# Nanobody design review: an ABM domain-containing protein from Erwiniaceae

The target was an ABM domain-containing protein from Erwiniaceae; the sequence used may represent a single domain of it. Its binding site combined a helical surface with a neighbouring strand, mixing hydrophobic and charged side chains.

Target sequence: MLMVVVKMKVSSADYARFKPLLVDNAAASLMEEGCFCFDIGELQEASPGSHAFLLYEVYQDREAFERHLTSAHFLSFDRQTAAMLQHKAIAFYQQIGK

Starting binder, a 123-residue nanobody: QVQLQESGGGLVQPGGSLRLSCAASGDSSNWFIMGWYRQAPGHQRELVAVKASDFSATYTESVKGRFTISRDNARKMVYLQMNSLKPEDTAVYYCNAHRFTRNGDEYTMGHYWGQGTQVTVSS

Here is the predicted structure of the unmutated complex.
């Protein structure tokens, strides 16, 4: 399985708008065939004025992840949040255990 | 450093066909998600079709069965074959690309838009 870790940061000014969008995208993503996990976390004890999020996603394979990236819910989320992001990074892991 | 150039728009009668093309210039080593959006006067820009690879394509419901997205990865081209065109397909069509750029062990994702090409479907 393919494991995807996403880190994102937004300002306090964008936080109230960003968080519901992230939650809605996570819920829709879990309905995708081949998406097995879409956990979202908010960093505890973050620096003042900044809010950091960790996304832990698990997909059947690369094709399933590409279907996620072409989904309406992801594209809508990505378009609406692009200007809010102070930071976004994506890392890919091969699952080697549970 | 990705630039997108659309072509193939124009005036066509209802029931006709057009083929839109979009060329991505710049570094050819990038992993792209490419697609088409459209915007009619008085409406928000909406997704038409998007393709990440030869296996993944998504279409808005109103164009399924009439439009086909395809890619030529060697040439960094994406195409939209539009058949059975209707007046409600009249819009400016925009090419969109997502570029993944490697930064150490991580990636960042950039968004790019073309300037748009007008499609007009009328008698």
């Amino acid at each position: 399985m393919l494991m995807v870790v996403v880190k994102m940061k937004v300002s306090s000014a964008d936080y109230a708008r960003f968080k519901p969008l992230l939650v809605d995208n996570a819920a829709a993503s879990l309905m995708e065939e081949g998406c097995f996990c879409f956990d979202i976390g908010e960093l505890q004890e973050a620096s003042p004025g900044s809010h950091a999020f960790l996304l832990y996603e698990v997909y059947q394979d690369r094709e399933a992840f590409e279907r996620h990236l072409t989904s309406a819910h992801f594209l809508s989320f990505d378009r609406q949040t692009a200007a809010m992001l102070q930071h976004k990074a994506i890392a890919f892991y091969q699952q080697i255990g549970k | 450093q990705v630039q997108l150039q659309e072509s193939g728009g124009g005036l066509v009668q209802p029931g006709g066909s057009l083929r839109l093309s979009c060329a991505a210039s710049g570094d050819s080593s990038n992993w792209f998600i490419m697609g088409w959006y459209r915007q009619a006067p008085g409406h928000q820009r909406e997704l038409v079709a998007v393709k990440a690879s030869d296996f993944s394509a998504t279409y808005t419901e109103s164009v399924k069965g009439r439009f086909t997205i395809s890619r030529d990865n060697a040439r960094k081209m994406v195409y939209l074959q539009m058949n059975s065109l209707k007046p409600e397909d009249t819009a400016v069509y925009y090419c969109n690309a997502h570029r993944f750029t490697r930064n150490g062990d991580e990636y960042t994702m950039g968004h790019y838009w073309g300037q748009g090409t007008q499609v007009t479907v009328s008698s």

Numbering runs sequentially along each chain rather than following an antibody scheme. The structures and the effects of every edit were inferred by computation, not measured.

In the starting model, the binder's CDR1 lay against the helical surface around target F65 and L69, and CDR2 faced target E63, E66 and T70. CDR3 reached from target F74 and D78 to the strand carrying A89, I90 and F92. Each step was compared with the reference, meaning the best design up to that point, initially the starting binder.

## 1. F55→L/Y107→T

The binder was altered by F55→L/Y107→T, and its predicted grip on the target was greatly loosened. In CDR2, F55 had rested against target E63. In CDR3, Y107 had made a backbone hydrogen bond with target I90 and leaned on target F92. Both edits removed an aromatic ring, but the variant could not be placed reliably, and their effects could not be separated.

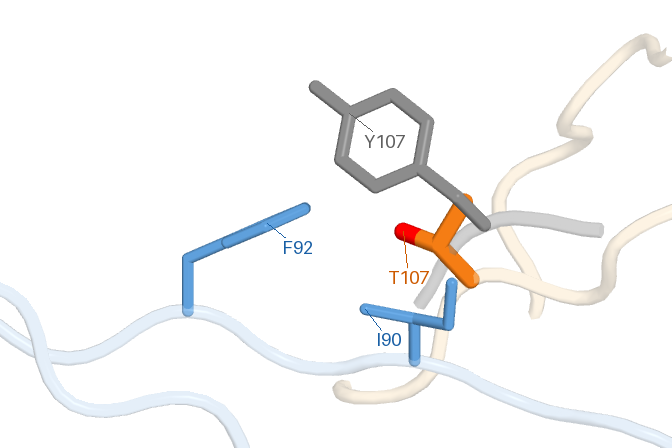
Binder Y107→T beside target I90 and F92, with the old side chain gray, the new one orange and target residues blue. These views use one predicted model apiece and draw its polar contacts as dashes; a bond that most other predictions lack is treated as absent in the text.

## 2. S56→V/Y107→L

The S56→V/Y107→L variant's engagement with the target likely faded. In CDR2, valine lay against target E66 and R67, which serine had only grazed. L107 kept the backbone bond to target I90 and the contact with F92. Binder F100 lost target L69, although binder F32 gained R62 and M109 gained K88. These exchanges did not clearly explain the decline.

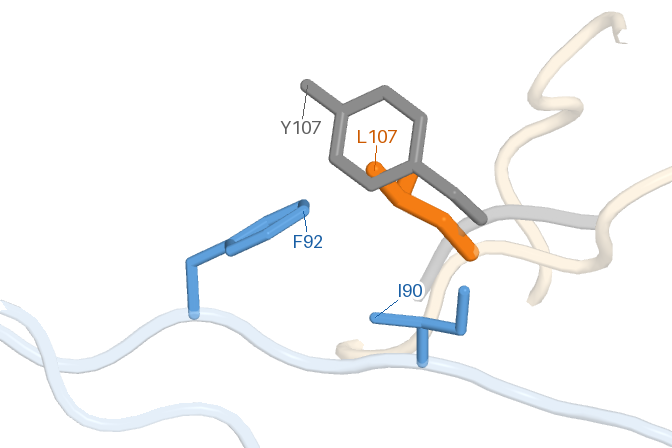
Binder Y107→L with target I90 and F92.

## 3. A52→K

With A52→K applied, predicted binding stayed about flat. The CDR2 lysine kept alanine's contact with target E66 and added a salt bridge to target E63. Elsewhere, binder I33, Y37 and H98 gained contacts, while V50 lost target T70 and L75, and F55 lost E63. A positive charge suited this acidic patch, but the rearrangement may have cancelled the benefit. The edit was not kept.

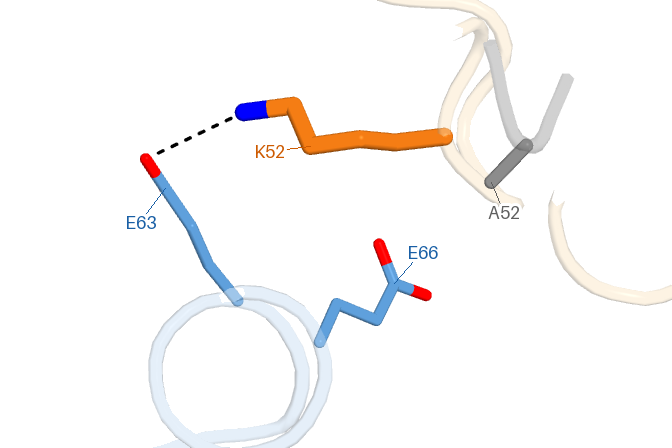
Binder A52→K with target E63 and E66, the old binder laid onto the new pose.

## 4. A52→L/E106→D

The edits A52→L/E106→D sharply weakened the modelled grip. Leucine put a branched hydrophobic group where alanine had met target E66. Aspartate shortened CDR3's E106, which had formed a salt bridge with target K7 and touched A89. Either edit could have been responsible, and no dependable pose emerged to distinguish them.

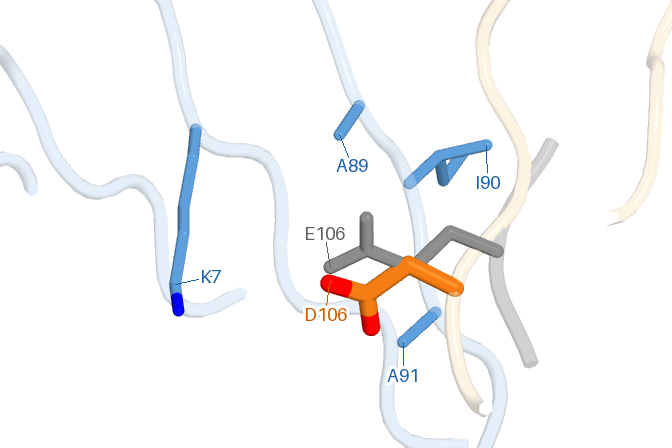
Binder E106→D with target K7, A89, I90 and A91.

## 5. E106→K/Y107→L

Engagement likely fell away steeply for E106→K/Y107→L. The first edit reversed the charge that had paired with target K7, and the second removed the ring beside target F92. Repulsion between lysines was plausible, but the variant's placement was too uncertain to show it.

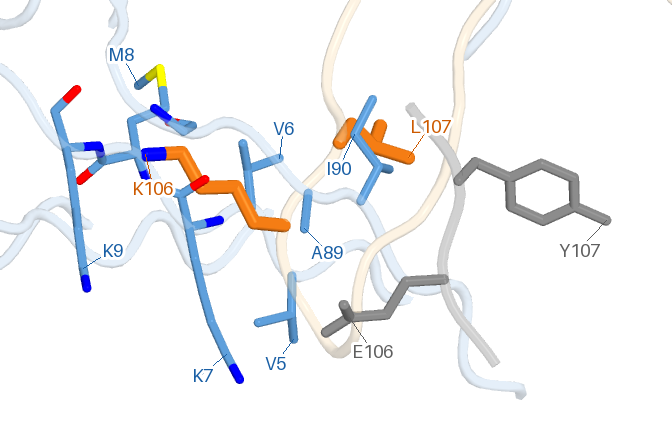
Binder E106→K/Y107→L laid onto the earlier design's pose, with target residues including K7, K9, A89 and I90.

## 6. Y107→L

When Y107→L was applied alone, predicted binding went down. No trustworthy pose was obtained, but this step isolated the edit as unfavorable. Leucine can make the same backbone bond to target I90, so the cost probably lay in losing tyrosine's side chain. The edit may also have contributed to the declines in steps 2 and 5.

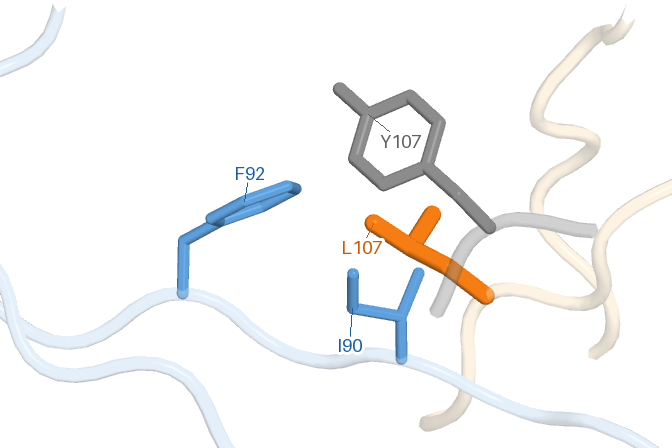
Binder Y107→L next to target I90 and F92.

## 7. S56→T/Y107→N

The binder received S56→T/Y107→N, and its computed hold became far weaker. Threonine added a methyl group at the edge of the CDR2 contact, while asparagine offered target F92 a small polar amide in place of a ring. The binding geometry was unresolved. The result fitted a preference for tyrosine at 107 without ruling out a cost from threonine.

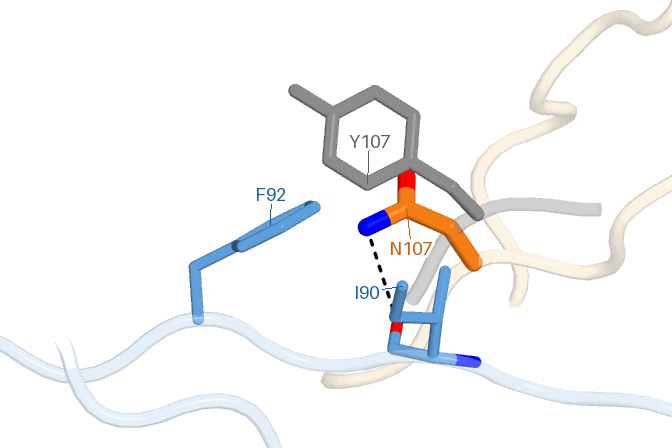
Binder Y107→N with target I90 and F92.

## 8. F100→W/E106→Q

The F100→W/E106→Q variant likely engaged the target far less well. CDR3's F100 had sat against target L69 and I90, bridging helix and strand. Tryptophan demanded more room there, and glutamine removed the charge facing target K7. Without a credible pose, neither explanation could be singled out.

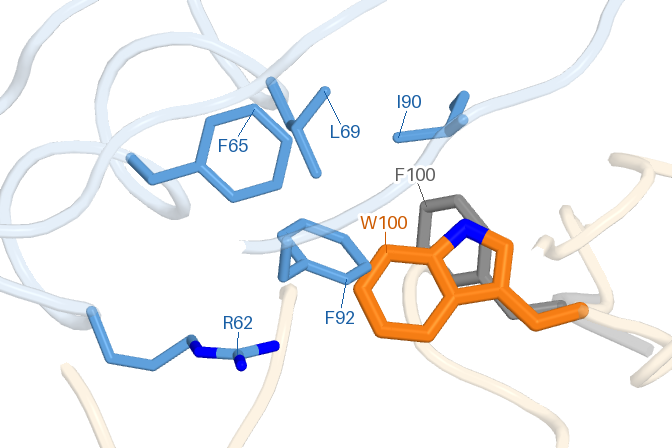
Binder F100→W with target R62, F65, L69, I90 and F92.

## 9. I33→V/D54→G

With I33→V/D54→G, predicted binding went up. In CDR1, valine retained target L69 and added T70. In CDR2, D54 had made no lasting target contact, whereas glycine's backbone hydrogen-bonded to target E66. Binder S56 also gained a hydrogen bond to T70, though F55 drew back from E63.

Removing a negative charge near target E63 and E66, and giving the backbone more freedom, may have helped the loop settle. Valine's share was not isolated. Both edits were carried forward in the new reference.

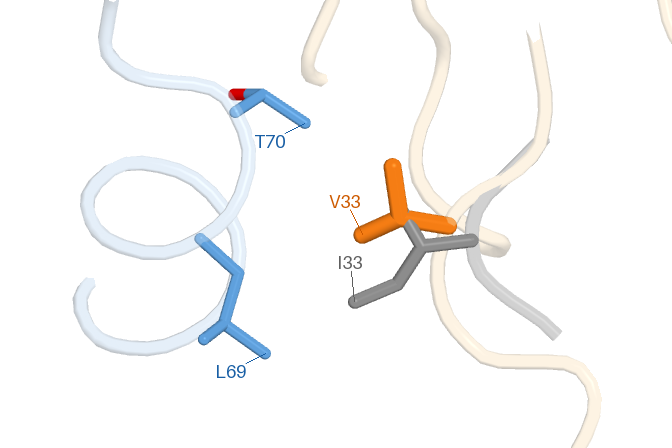
Binder I33→V with target L69 and T70.

## 10. S56→R/F100→K

Introducing S56→R/F100→K loosened the predicted grip drastically. In the reference, S56 touched target E66 and R67 and hydrogen-bonded to T70, while F100 lay among target L69, I90 and F92. Arginine could have repelled R67, and lysine brought charge to a hydrophobic patch. Both readings remained tentative because the variant had no reliable placement.

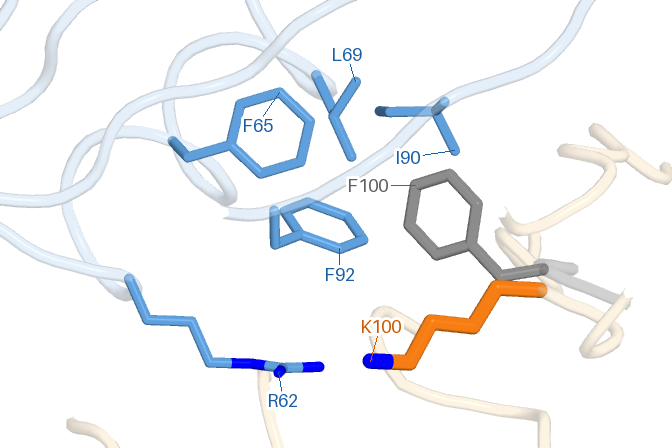
Binder F100→K with target R62, F65, L69, I90 and F92.

## 11. K51→S/S53→R

For K51→S/S53→R, engagement likely diminished. Both edits were in CDR2, where position 51 only brushed target T70 before and after. S53 had hydrogen-bonded to target E66, but arginine scarcely reached that residue despite its opposite charge. Binder S56 also lost its bond to T70. A short donor seemed to fit position 53 better, although K51→S could have disturbed the loop too.

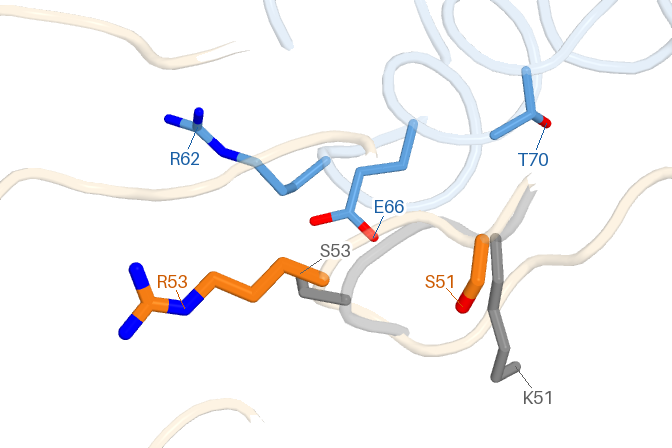
Binder K51→S/S53→R with target R62, E66 and T70.

## 12. F55→P

Once F55→P was applied, expected binding rose. Phenylalanine had been left with only a glancing contact to target E63, and proline sat firmly against it. Binder M109 gained target K88, while V33 lost T70 and H111 lost its close packing with D78, keeping the hydrogen bond. Proline restricts the backbone and, following G54, may have steadied a turn suited to the helix. This variant became the reference.

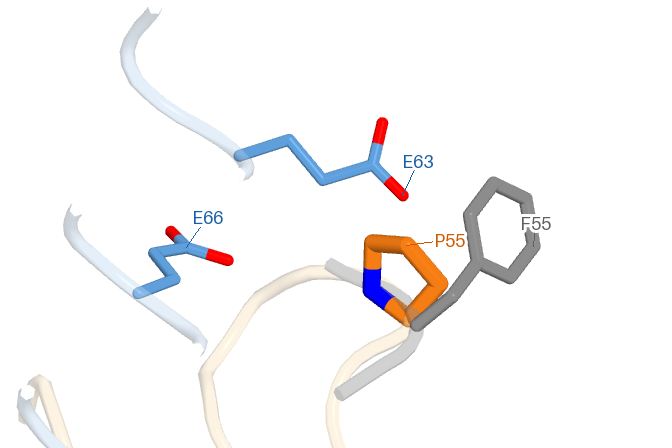
Binder F55→P with target E63 and E66.

## 13. K51→I/H111→N

The binder was changed by K51→I/H111→N, and its modelled grip slackened. Position 51 remained marginal to target T70. CDR3's H111 had hydrogen-bonded to target D78 and touched R79, whereas asparagine only skimmed D78. In CDR2, P55 lost target E63, and S56 lost its packing against E66 and R67. These losses hinted that K51 supported its loop, but the edits were not tested separately.

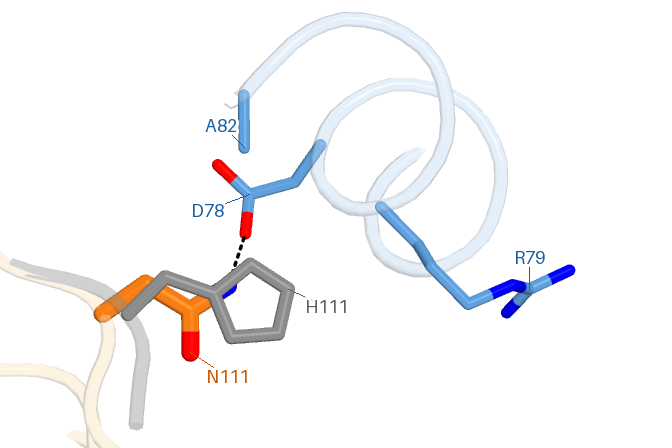
Binder H111→N with target D78, R79 and A82.

## 14. F100→L

The F100→L variant's engagement likely waned. Phenylalanine in this reference spanned target F65, I90 and F92, but leucine retained only F92. Binder M109 also lost target F74, and H111 and framework W113 lost R79. Hydrophobicity alone was apparently insufficient: the ring seemed to fill the space between helix and strand and help position the rest of CDR3.

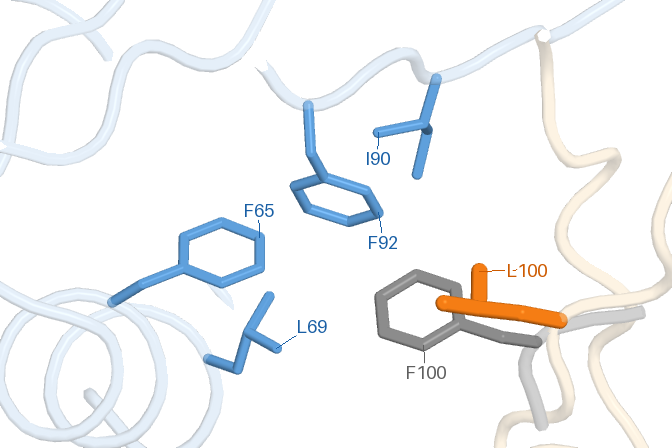
Binder F100→L with target F65, L69, I90 and F92.

## 15. A52→R/F100→W

With A52→R/F100→W in place, predicted binding dropped. Arginine hydrogen-bonded to target T70 and the backbone of E66, and lay along E66 and R67. Tryptophan retained target F65, I90 and F92. However, the pose shifted: binder V33 lost target L69, L47 lost L75 and V50 lost T70, while F32, V33 and Y37 found new contacts. Either larger side chain may have displaced the binder enough to outweigh the added bonds.

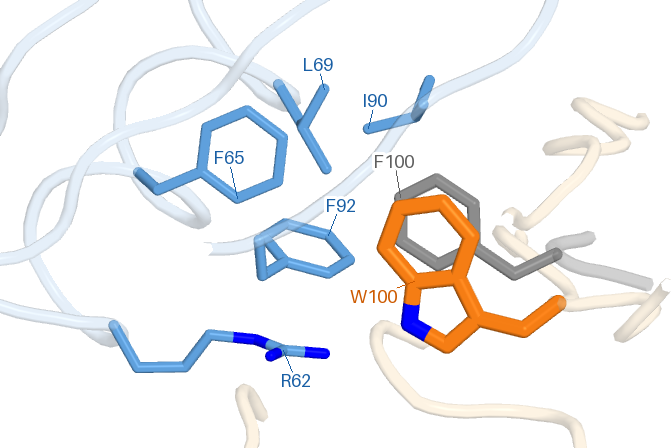
Binder F100→W among target R62, F65, L69, I90 and F92.

## 16. F32→H/G54→D

The edits F32→H/G54→D left the predicted grip much looser. CDR1's F32 had covered target L69, whereas histidine merely grazed E66. Restoring aspartate at 54 removed the backbone bond to target E66 and put a like charge near E63. Binder S56 and T58 lost their hydrogen bonds to target T70, although V33 regained contact with it. Together with step 9, this suggested that an acid suited position 54 poorly, though histidine may have shared the blame.

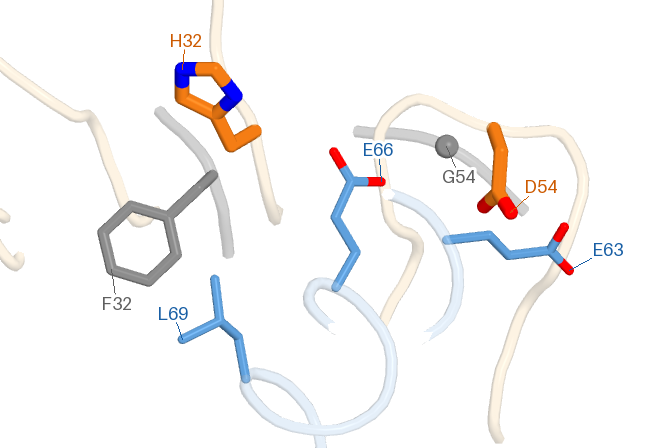
Binder F32→H/G54→D with target E63, E66 and L69.

## 17. Y107→L

On the current reference, Y107→L likely reduced engagement severely. Leucine preserved both the backbone bond to target I90 and the contact with F92, while binder F100 lost target F65 and H111 lost R79. These modest changes did not fully explain so large a decline. Tyrosine may have braced CDR3 in a way that leucine could not.

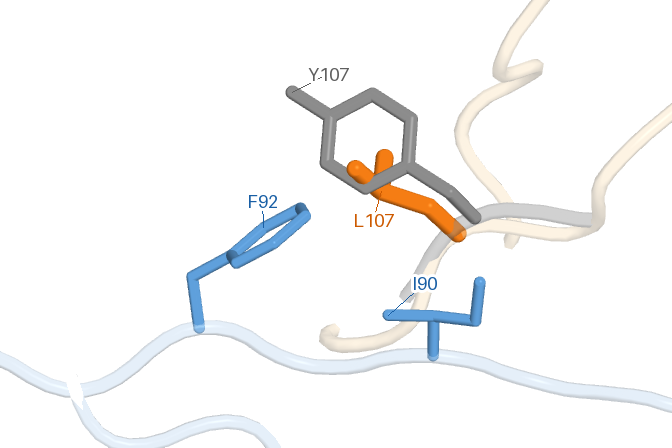
Binder Y107→L facing target I90 and F92.

## 18. S56→A/H111→S

When S56→A/H111→S was applied, predicted binding improved. Alanine stayed against target E66 and R67 but gave up the hydrogen bond to T70. Serine at 111 lost histidine's bond to target D78 and its contact with R79, and binder E106 lost its salt bridge with target K7. These losses did not explain the gain. Smaller side chains may have allowed a better overall fit, but neither edit was isolated. Both were kept.

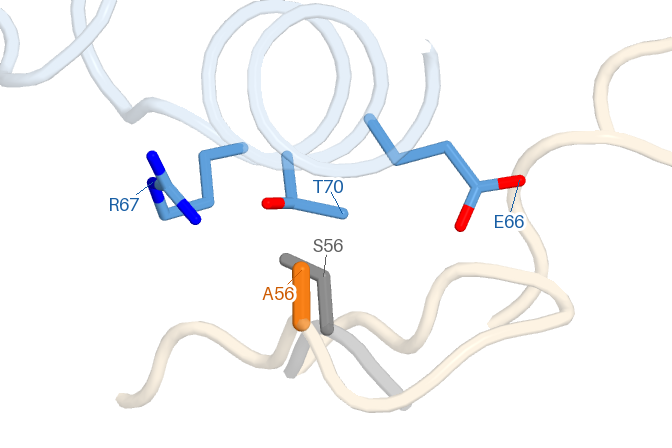
Binder S56→A with target E66, R67 and T70.

## What the predictions favored for this target

The best design came from step 18 and carried I33→V/D54→G/F55→P/S56→A/H111→S. Its interface was modelled with confidence, and its predicted binding was far better than the starting binder's.

Final binder: QVQLQESGGGLVQPGGSLRLSCAASGDSSNWFVMGWYRQAPGHQRELVAVKASGPAATYTESVKGRFTISRDNARKMVYLQMNSLKPEDTAVYYCNAHRFTRNGDEYTMGSYWGQGTQVTVSS

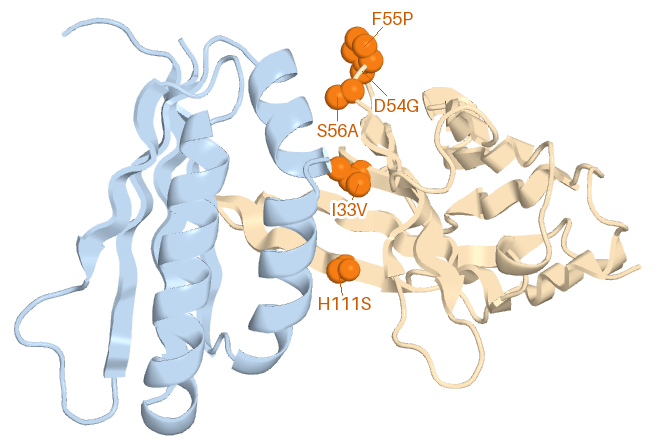
The final complex, with the target pale blue, the binder pale orange and side chains that differ from the start shown as orange spheres.

Between helix and strand, the predictions favored aromatic side chains in CDR3, the preference best supported by single edits. Binder F100 met target F65, L69, I90 and F92, while Y107 leaned on F92 and bonded to the backbone of I90. Leucine was a poorer choice at both positions.

Along target E63 to T70, they favored a compact CDR2: A52, S53 and the G54 backbone as hydrogen-bond donors to E66, proline at 55 and alanine at 56. Binder T58 bonded to the backbone of target T70.

Hydrophobic binder residues completed the interface, with F32 and V33 on target L69, V50 on L75 and M109 on F74. Binder H98 bonded to target D78, and framework Y37 and W113 met R79. The best design managed without the K7 salt bridge or a hydrogen bond from position 111.

The predictions argued against removing the rings at 100 and 107. More tentatively, since the evidence came mostly from paired edits, they discouraged an acid at 54, tryptophan at 100, and long basic side chains at 52, 53 or 56, which brought no gain despite the acidic surface nearby.